Fitting a helical minibinder to an acyl-CoA thioesterase

The chemical problem at this site on an acyl-CoA thioesterase from a Planctomycetota bacterium was one of mixed character. Small and nonpolar side chains on strands and loops lay close to flexible lysines and arginines, so a binder had to cover oily surface while accommodating charges that are costly to take out of water.

The target sequence was: MVVYQDSEYRLLYRDVDQMGVLYYSRYLDLFELGRTEWVRDQGFSYRDMEEVLGLMLPVTHAHCDYLSSLRFDDIAVVRTFVVAWSAATVRYGYEIYEKSEMRLCVTGEVELGCLTKADSKPSLLPKALLEVFQSAAPDNKGRKRN

The starting minibinder, 79 residues long, was: QDDYEAEQIFEEMVDSLDPDMTAEEVKEEFAEAIEELRERGLYSEEIMEDMQEFFDFYLYFVNGDGDYDDFDFDDYFRQ

Computed backbone of the complex, before any changes:
Amino acid sequence: MVVYQDSEYRLLYRDVDQMGVLYYSRYLDLFELGRTEWVRDQGFSYRDMEEVLGLMLPVTHAHCDYLSSLRFDDIAVVRTFVVAWSAATVRYGYEIYEKSEMRLCVTGEVELGCLTKADSKPSLLPKALLEVFQSAAPDNKGRKRN
Amino acid sequence: QDDYEAEQIFEEMVDSLDPDMTAEEVKEEFAEAIEELRERGLYSEEIMEDMQEFFDFYLYFVNGDGDYDDFDFDDYFRQ
Repeated sequence: MVVYQDSEYRLLYRDVDQMGVLYYSRYLDLFELGRTEWVRDQGFSYRDMEEVLGLMLPVTHAHCDYLSSLRFDDIAVVRTFVVAWSAATVRYGYEIYEKSEMRLCVTGEVELGCLTKADSKPSLLPKALLEVFQSAAPDNKGRKRN
Repeated sequence: QDDYEAEQIFEEMVDSLDPDMTAEEVKEEFAEAIEELRERGLYSEEIMEDMQEFFDFYLYFVNGDGDYDDFDFDDYFRQ
């Protein structure tokens, strides 16, 4: 069973262009909100990765499909889930809806890879986080991108 | 058990990797770990999958595209 995390964000003037439409770069910020809250819902945090474990998870790949516009004062519902994971990587999937009609506006995926913070070396994810992915997405271990 | 020992071999190999290594040097380090698994009679379908996925990630990160197509750890291990 896929574990979804939904976060809401109301678009402000700073988020939109002159036509009142959300800047495309802001979708990546919404994805970041989503994965941050996703791991927090599972009892884990990216802050602890860095401050306690000395690891970081930079983005290695991202894509978005823009299906419908979000506009000033819309509420975006950012749905986050794990698509795939491995010993060193996680790929999140995203769906962003406009709340009033639950209109699907954006789909996307972001992959993150684990590095040591001190020297930026590829590294294994900590066991605690692997257990989170195992619990939340047991069928998705090792699933590769095309 | 054997899964634990296989995991230790994998973790030690990962710890030994250096970001300055070429793709061929990284392949050699993985091949050495696979030989050790073979010599000890260790097999875990999960550990081989983990090694393949980490190898693909490492080469992607180190080389910028991860285009090392023809290395398959299951095939190598069976040699």

Every structure and outcome here was computed, not measured, with the effect of each edit inferred from a predicted complex. In the starting model, the binder's first helix lay against target L124 and K127, while its third helix ran across target A88, G113, L115 and P122. Each round edited the best design so far, called the parent. Edits always refer to the binder.

In round 1, E53->Q + F54->H + Y58->F was predicted to bind far worse. All three positions lay on the third helix, where E53 had touched target S86, Y58 had rested on target P122, and F54 had covered target A88, P122, S123 and L124. The variant could not be placed reliably. A polar histidine may have suited that largely nonpolar patch poorly, but the edits were not separated.

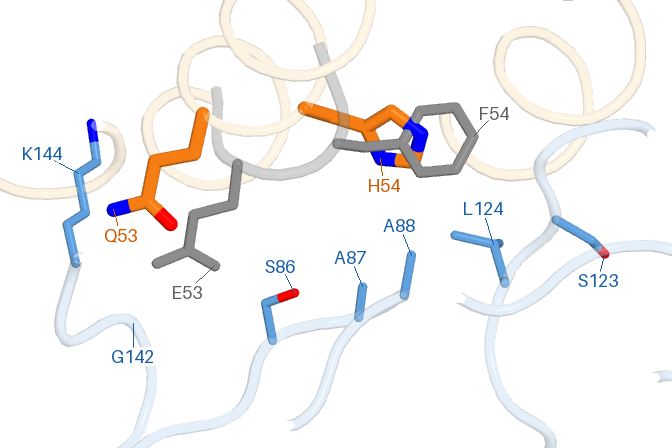
F54->H and E53->Q overlaid on the parent's pose near target S86, A88 and L124, with old side chains gray, new ones orange and target residues blue. Each close-up shows one of several predicted models, with close polar atoms joined by dashes; the description keeps to bonds found in a majority of the models.

Round 2, E7->K + V14->I, was expected to reduce affinity. On the first helix, E7 had formed a salt bridge with target K127 and V14 had leaned on target L124. No dependable arrangement emerged for the variant. Repulsion between lysines and crowding by the larger isoleucine were both plausible causes.

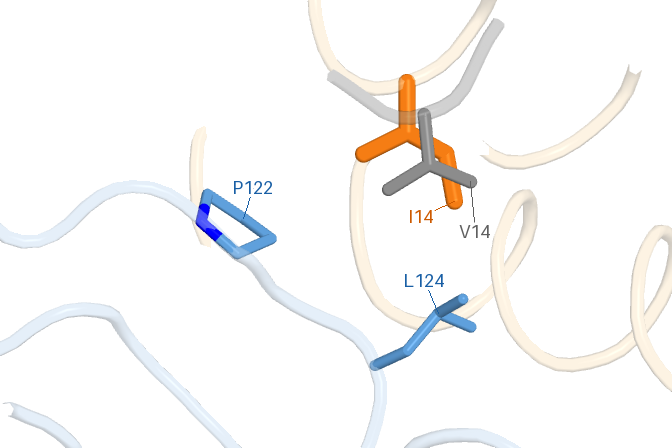
V14->I beside target P122 and L124.

With M13->L + F61->M, round 3 was predicted to bind better, and it became the parent. Position 13, on the first helix, made no lasting target contact in either form. On the third helix, M61 kept the phenylalanine's contacts with target L115 and P122 and also reached target T60. A flexible thioether may have followed this surface better than a rigid ring, although the leucine could have helped within the binder.

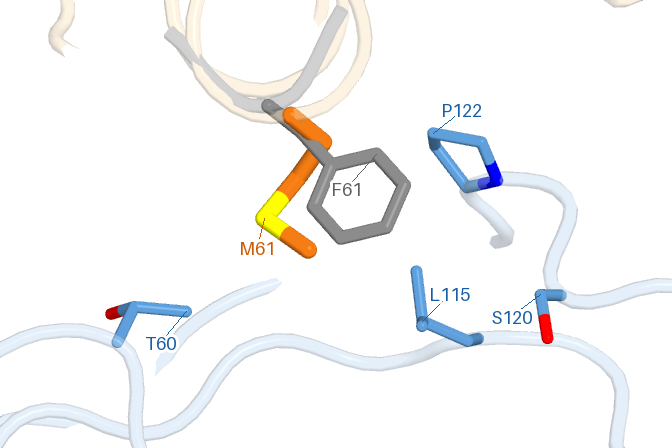
F61->M among target T60, L115 and P122.

The edits of round 4, E7->R + F10->L + F57->L, were expected to lower affinity. R7 exchanged the salt bridge with target K127 for contact with target L124 and a hydrogen bond to the backbone of target L125. L10, also on the first helix, still met target L124. On the third helix, L57 retained target G113, C114 and P122 and gained L115, but left A88 and T89. The binder shifted, and F54 lost target A88 and L124, suggesting that the smaller side chains seated it less well.

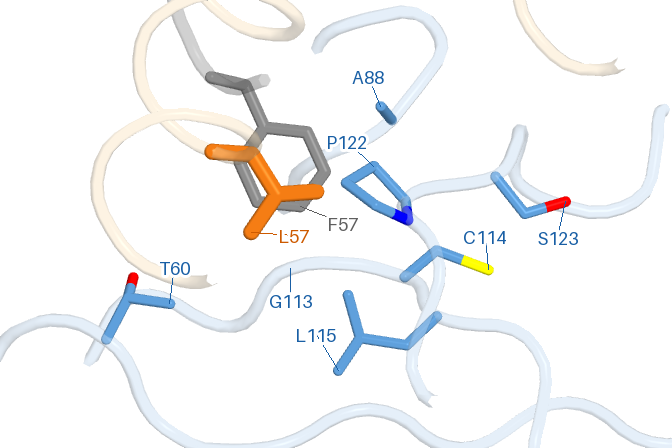
F57->L near target A88, G113, L115 and P122.

In round 5, L17->E + D56->G + F57->W was predicted to bind worse. Loop residue 17 kept its backbone hydrogen bond to target K121, while glycine removed a marginal contact with target K144. W57 extended to target T60 and L115 and hydrogen-bonded to the backbone of target C114, but F54 lost target A88. The bulky indole may have displaced its neighbour, or glycine may have loosened the third helix.

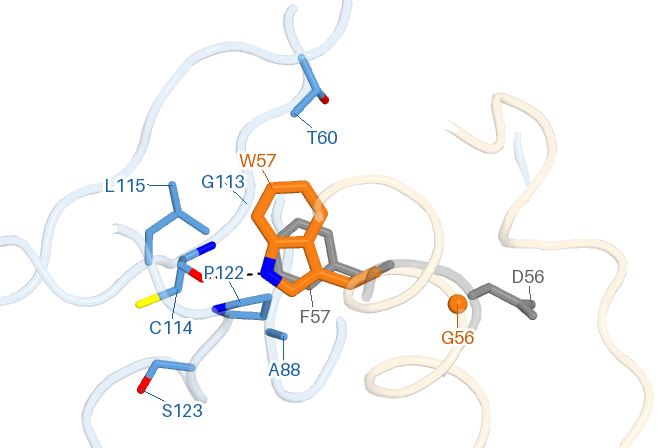
F57->W and D56->G near target T60, A88, C114 and P122.

A large loss of affinity was predicted for round 6, V14->Q + L17->W + F57->S. In the parent, V14 and L17 both made backbone hydrogen bonds to target K121, V14 touched target L124, and F57 spanned the target surface from A88 to P122. The variant's placement was uncertain. Serine was probably too small and polar to replace the ring, though the other edits may have contributed.

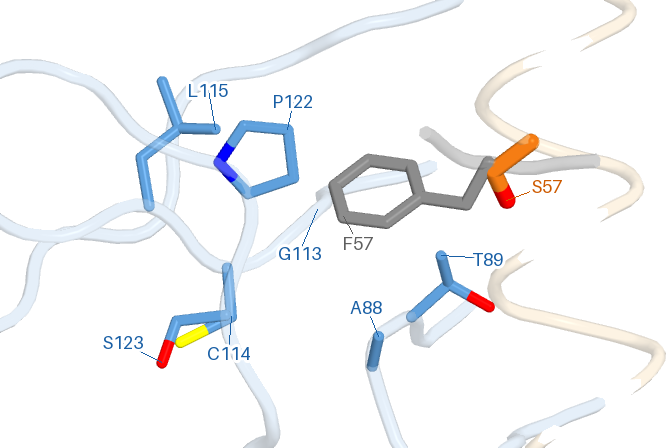
F57->S overlaid on the parent's pose near target A88, T89, G113 and P122.

Round 7 combined E53->Q + Y58->P and was predicted to bind much worse. The parent's contacts here were with target S86 and P122, respectively, and the variant yielded no trustworthy complex for comparison. Proline lacks the amide hydrogen that a helix needs, so it may have distorted the third helix right beside F57.

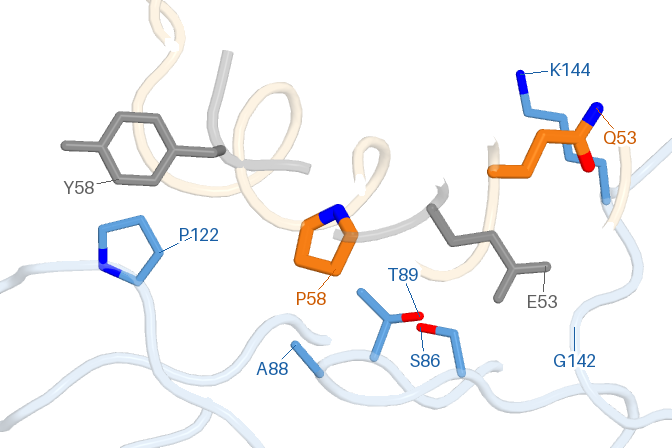
E53->Q and Y58->P near target S86, T89 and P122.

For round 8, L17->I + E46->S, the predicted affinity was essentially unchanged, and the parent was kept. I17 preserved the hydrogen bond to target K121, as might be expected of a backbone interaction. S46, on the third helix, gave up a salt bridge with target K141. That pair apparently added little, perhaps because binder D50 could engage the same lysine.

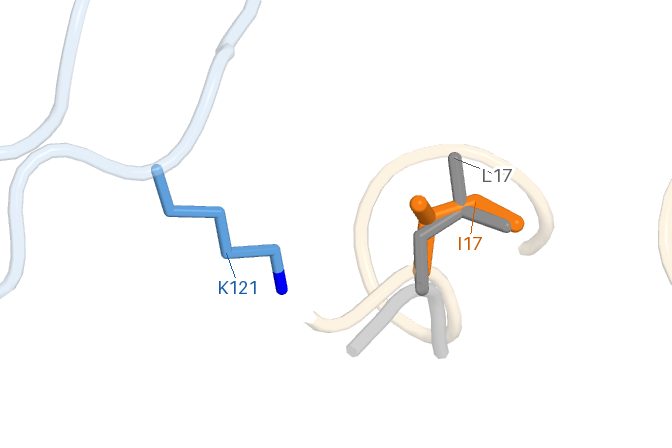
L17->I beside target K121.

Round 9, D20->T + Y60->E, was expected to enhance affinity and supplied the new parent. Loop position 20 had no persistent target contact before or after. On the third helix, Y60 had hydrogen-bonded to the backbone of target T60, whereas E60 formed salt bridges with target R143 and R145. Binder E53 now lay against target G142 and R143 and hydrogen-bonded to the arginine's backbone, while F57 lost target C114. The added carboxylate plausibly drew in the target's basic tail, though it was not tested alone.

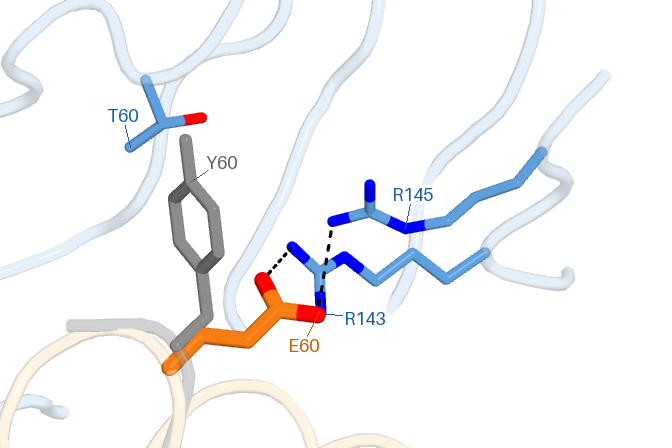
Y60->E with target T60, R143 and R145.

In round 10, E46->D + F54->I was predicted to bind far worse, and the variant had no well-defined position on the target. E46 had paired with target K141, and F54 had covered target A88 and P122 through L124. Because losing that salt bridge had been tolerated in round 8, suspicion fell mainly on isoleucine, whose branched shape differs sharply from a flat ring.

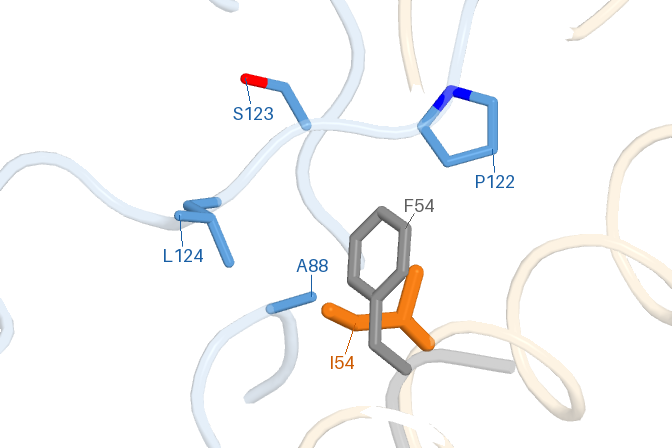
F54->I near target A88, P122, S123 and L124.

Round 11, F54->Y + Y58->M, was expected to reduce affinity sharply. Both original rings had pressed on target P122, and no reliable complex was obtained after their replacement. Aromatic faces stack well against proline, so removing one ring while adding a hydroxyl to the other may have disrupted that fit.

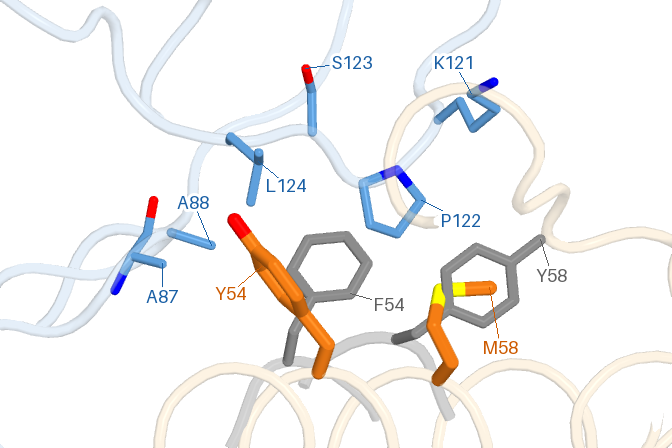
F54->Y and Y58->M overlaid on the parent's pose around target A88, P122 and L124.

The pair in round 12, D50->W + F57->Y, was predicted to bind worse. W50, on the third helix, traded the salt bridge with target K141 for nonpolar contact with target A87 and L130. Y57 kept the phenylalanine's contacts and added a hydrogen bond to the backbone of target C114, while binder E60 lost target R145. The new contacts may not have repaid the lost ion pairs or the removal of water from the hydroxyl.

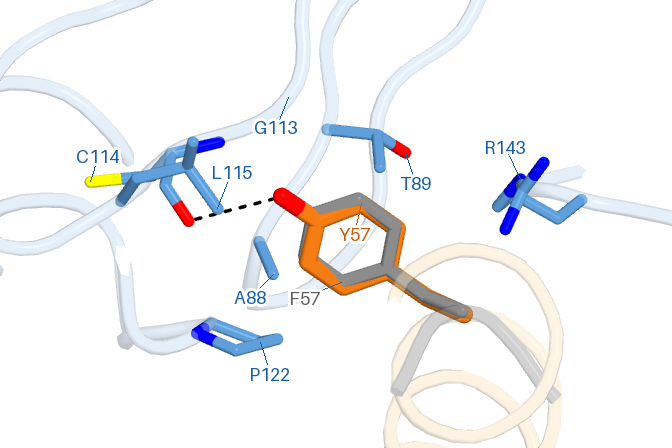
F57->Y near target A88, T89, C114 and R143.

Weaker binding was predicted in round 13 for F54->Y + M61->F. Y54 hydrogen-bonded to the backbone of target P122 but no longer touched target A88, and F61 lost target T60. Elsewhere, binder E60 gained a hydrogen bond to target H61, and E53 lost its packing against target R143. Here polar gains seemed not to offset poorer packing. The milder loss than in round 11 hinted that Y58->M had been costly there.

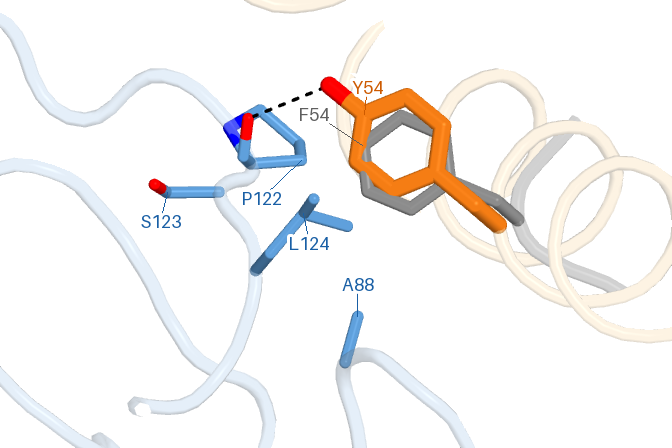
F54->Y beside target A88, P122, S123 and L124.

Round 14 introduced E53->N + Y58->F, which was expected to weaken binding greatly. The shorter, neutral N53 left target G142 and R143 and hydrogen-bonded to target S86 and T89 instead. F58 still rested on target P122. Binder F57 and E60 both lost target R143, and M61 lost target T60. This suggested that E53 helped hold the basic tail, although a role for the tyrosine hydroxyl could not be excluded.

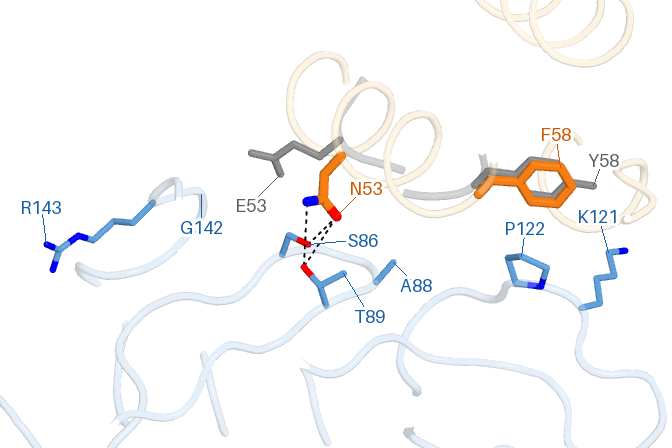
E53->N and Y58->F near target S86, T89, P122 and R143.

In round 15, D50->E + M61->F was predicted to bind worse. E50 preserved the salt bridge with target K141 and also lay against its side chain. F61 kept target L115 and P122 but again fell short of target T60. Together with rounds 3 and 13, this supported methionine over phenylalanine at position 61, though each comparison included another edit.

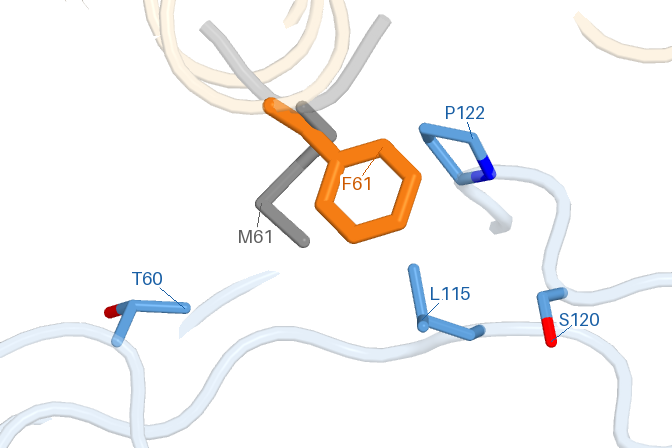
M61->F near target T60, L115 and P122.

A steep fall in affinity was expected from V14->A + D65->T in round 16. V14 had touched target L124 and made a backbone hydrogen bond to target K121, whereas loop residue D65 had no regular target partner. The variant could not be positioned with confidence. Alanine may have left a gap beside the leucine, and with the earlier isoleucine and glutamine variants this hinted at a close fit for valine.

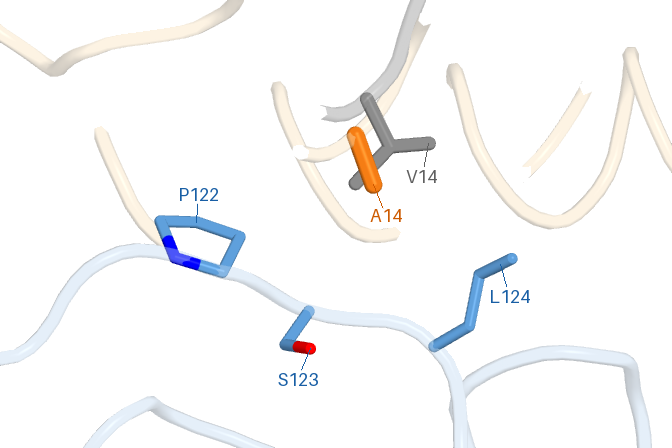
V14->A beside target P122, S123 and L124.

Round 17, F57->Q + E60->D, was predicted to bind much worse. F57 had contacted target A88, T89, G113, P122 and R143, and E60 had paired with target R143 and R145. The modelled arrangement was too uncertain to interpret. Glutamine removed a broad nonpolar face and aspartate shortened the charge's reach, either of which could have mattered.

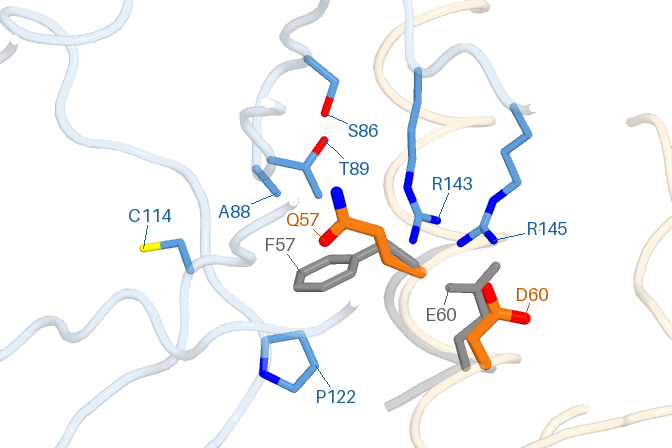
F57->Q and E60->D overlaid on the parent's pose near target A88, P122, R143 and R145.

In round 18, E11->R + D56->E + L59->V was expected to enhance affinity and was carried forward. R11, on the first helix, gave up a salt bridge with target K127 but lay along target L124 and hydrogen-bonded to the backbone of target L125. On the third helix, E56 only grazed target R143 and K144, and V59 stayed clear of the target. Binder V14 gained target S123 but lost its hydrogen bond to target K121, F57 regained target C114, and E60 approached the like charge of target E111. Arginine's long stem and hydrogen-bonding tip offered a plausible explanation, but similar contacts from R7 had not rescued round 4.

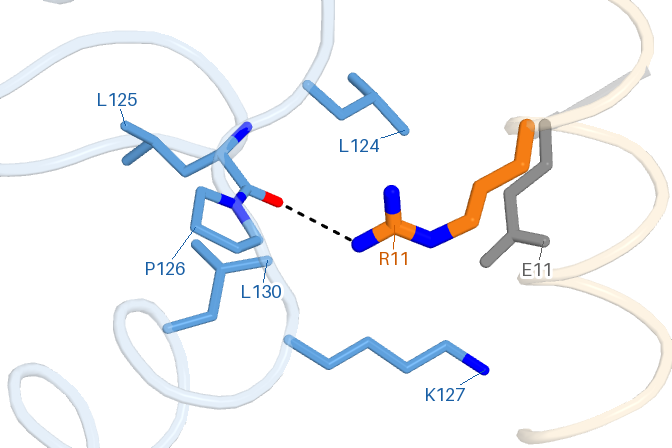
E11->R near target L124, L125 and K127.

Round 19, D15->S + S16->L + E29->D, was predicted to bind worse. S15, on the first helix, retained the backbone hydrogen bond to target K121. Neither its neighbour at 16 nor position 29 on the second helix engaged the target consistently in either design. The contacts did not explain the loss.

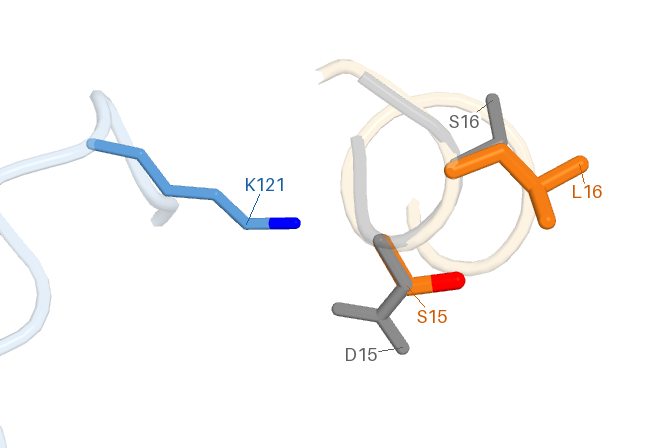
D15->S and S16->L near target K121.

The best design came from round 18 and carried E11->R + M13->L + D20->T + D56->E + L59->V + Y60->E + F61->M. It was predicted to bind far better than the start, with a confidently modelled interface.

Its sequence was: QDDYEAEQIFRELVDSLDPTMTAEEVKEEFAEAIEELRERGLYSEEIMEDMQEFFEFYVEMVNGDGDYDDFDFDDYFRQ

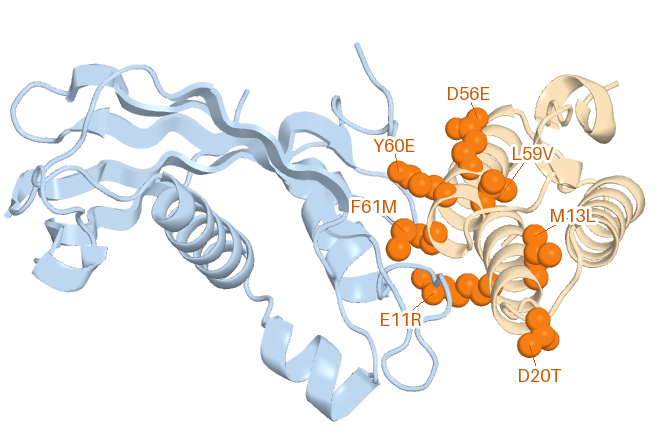
The final complex, with the target pale blue, the binder pale orange and side chains that differ from the start as orange spheres.

The predictions favored a nonpolar centre on the target's A88, G113, L115 and P122 through L124. This was supplied by binder phenylalanines at 54 and 57, tyrosine at 58 and flexible methionine at 61, with F10 and a compact V14 against target L124. Around it they favored glutamates at 53 and 60 facing target R143, aspartate at 50 facing target K141, and arginine at 11 reaching the backbone of target L125. Binder positions 15 and 17 held target K121 through backbone hydrogen bonds.

The predictions disfavored smaller, larger or more polar replacements for the two central phenylalanines, even when these added hydrogen bonds. They also disfavored resizing V14, neutralizing E53 and placing proline in the third helix. Because edits always came in groups, these preferences remained inferences, best supported where several variants at one position agreed.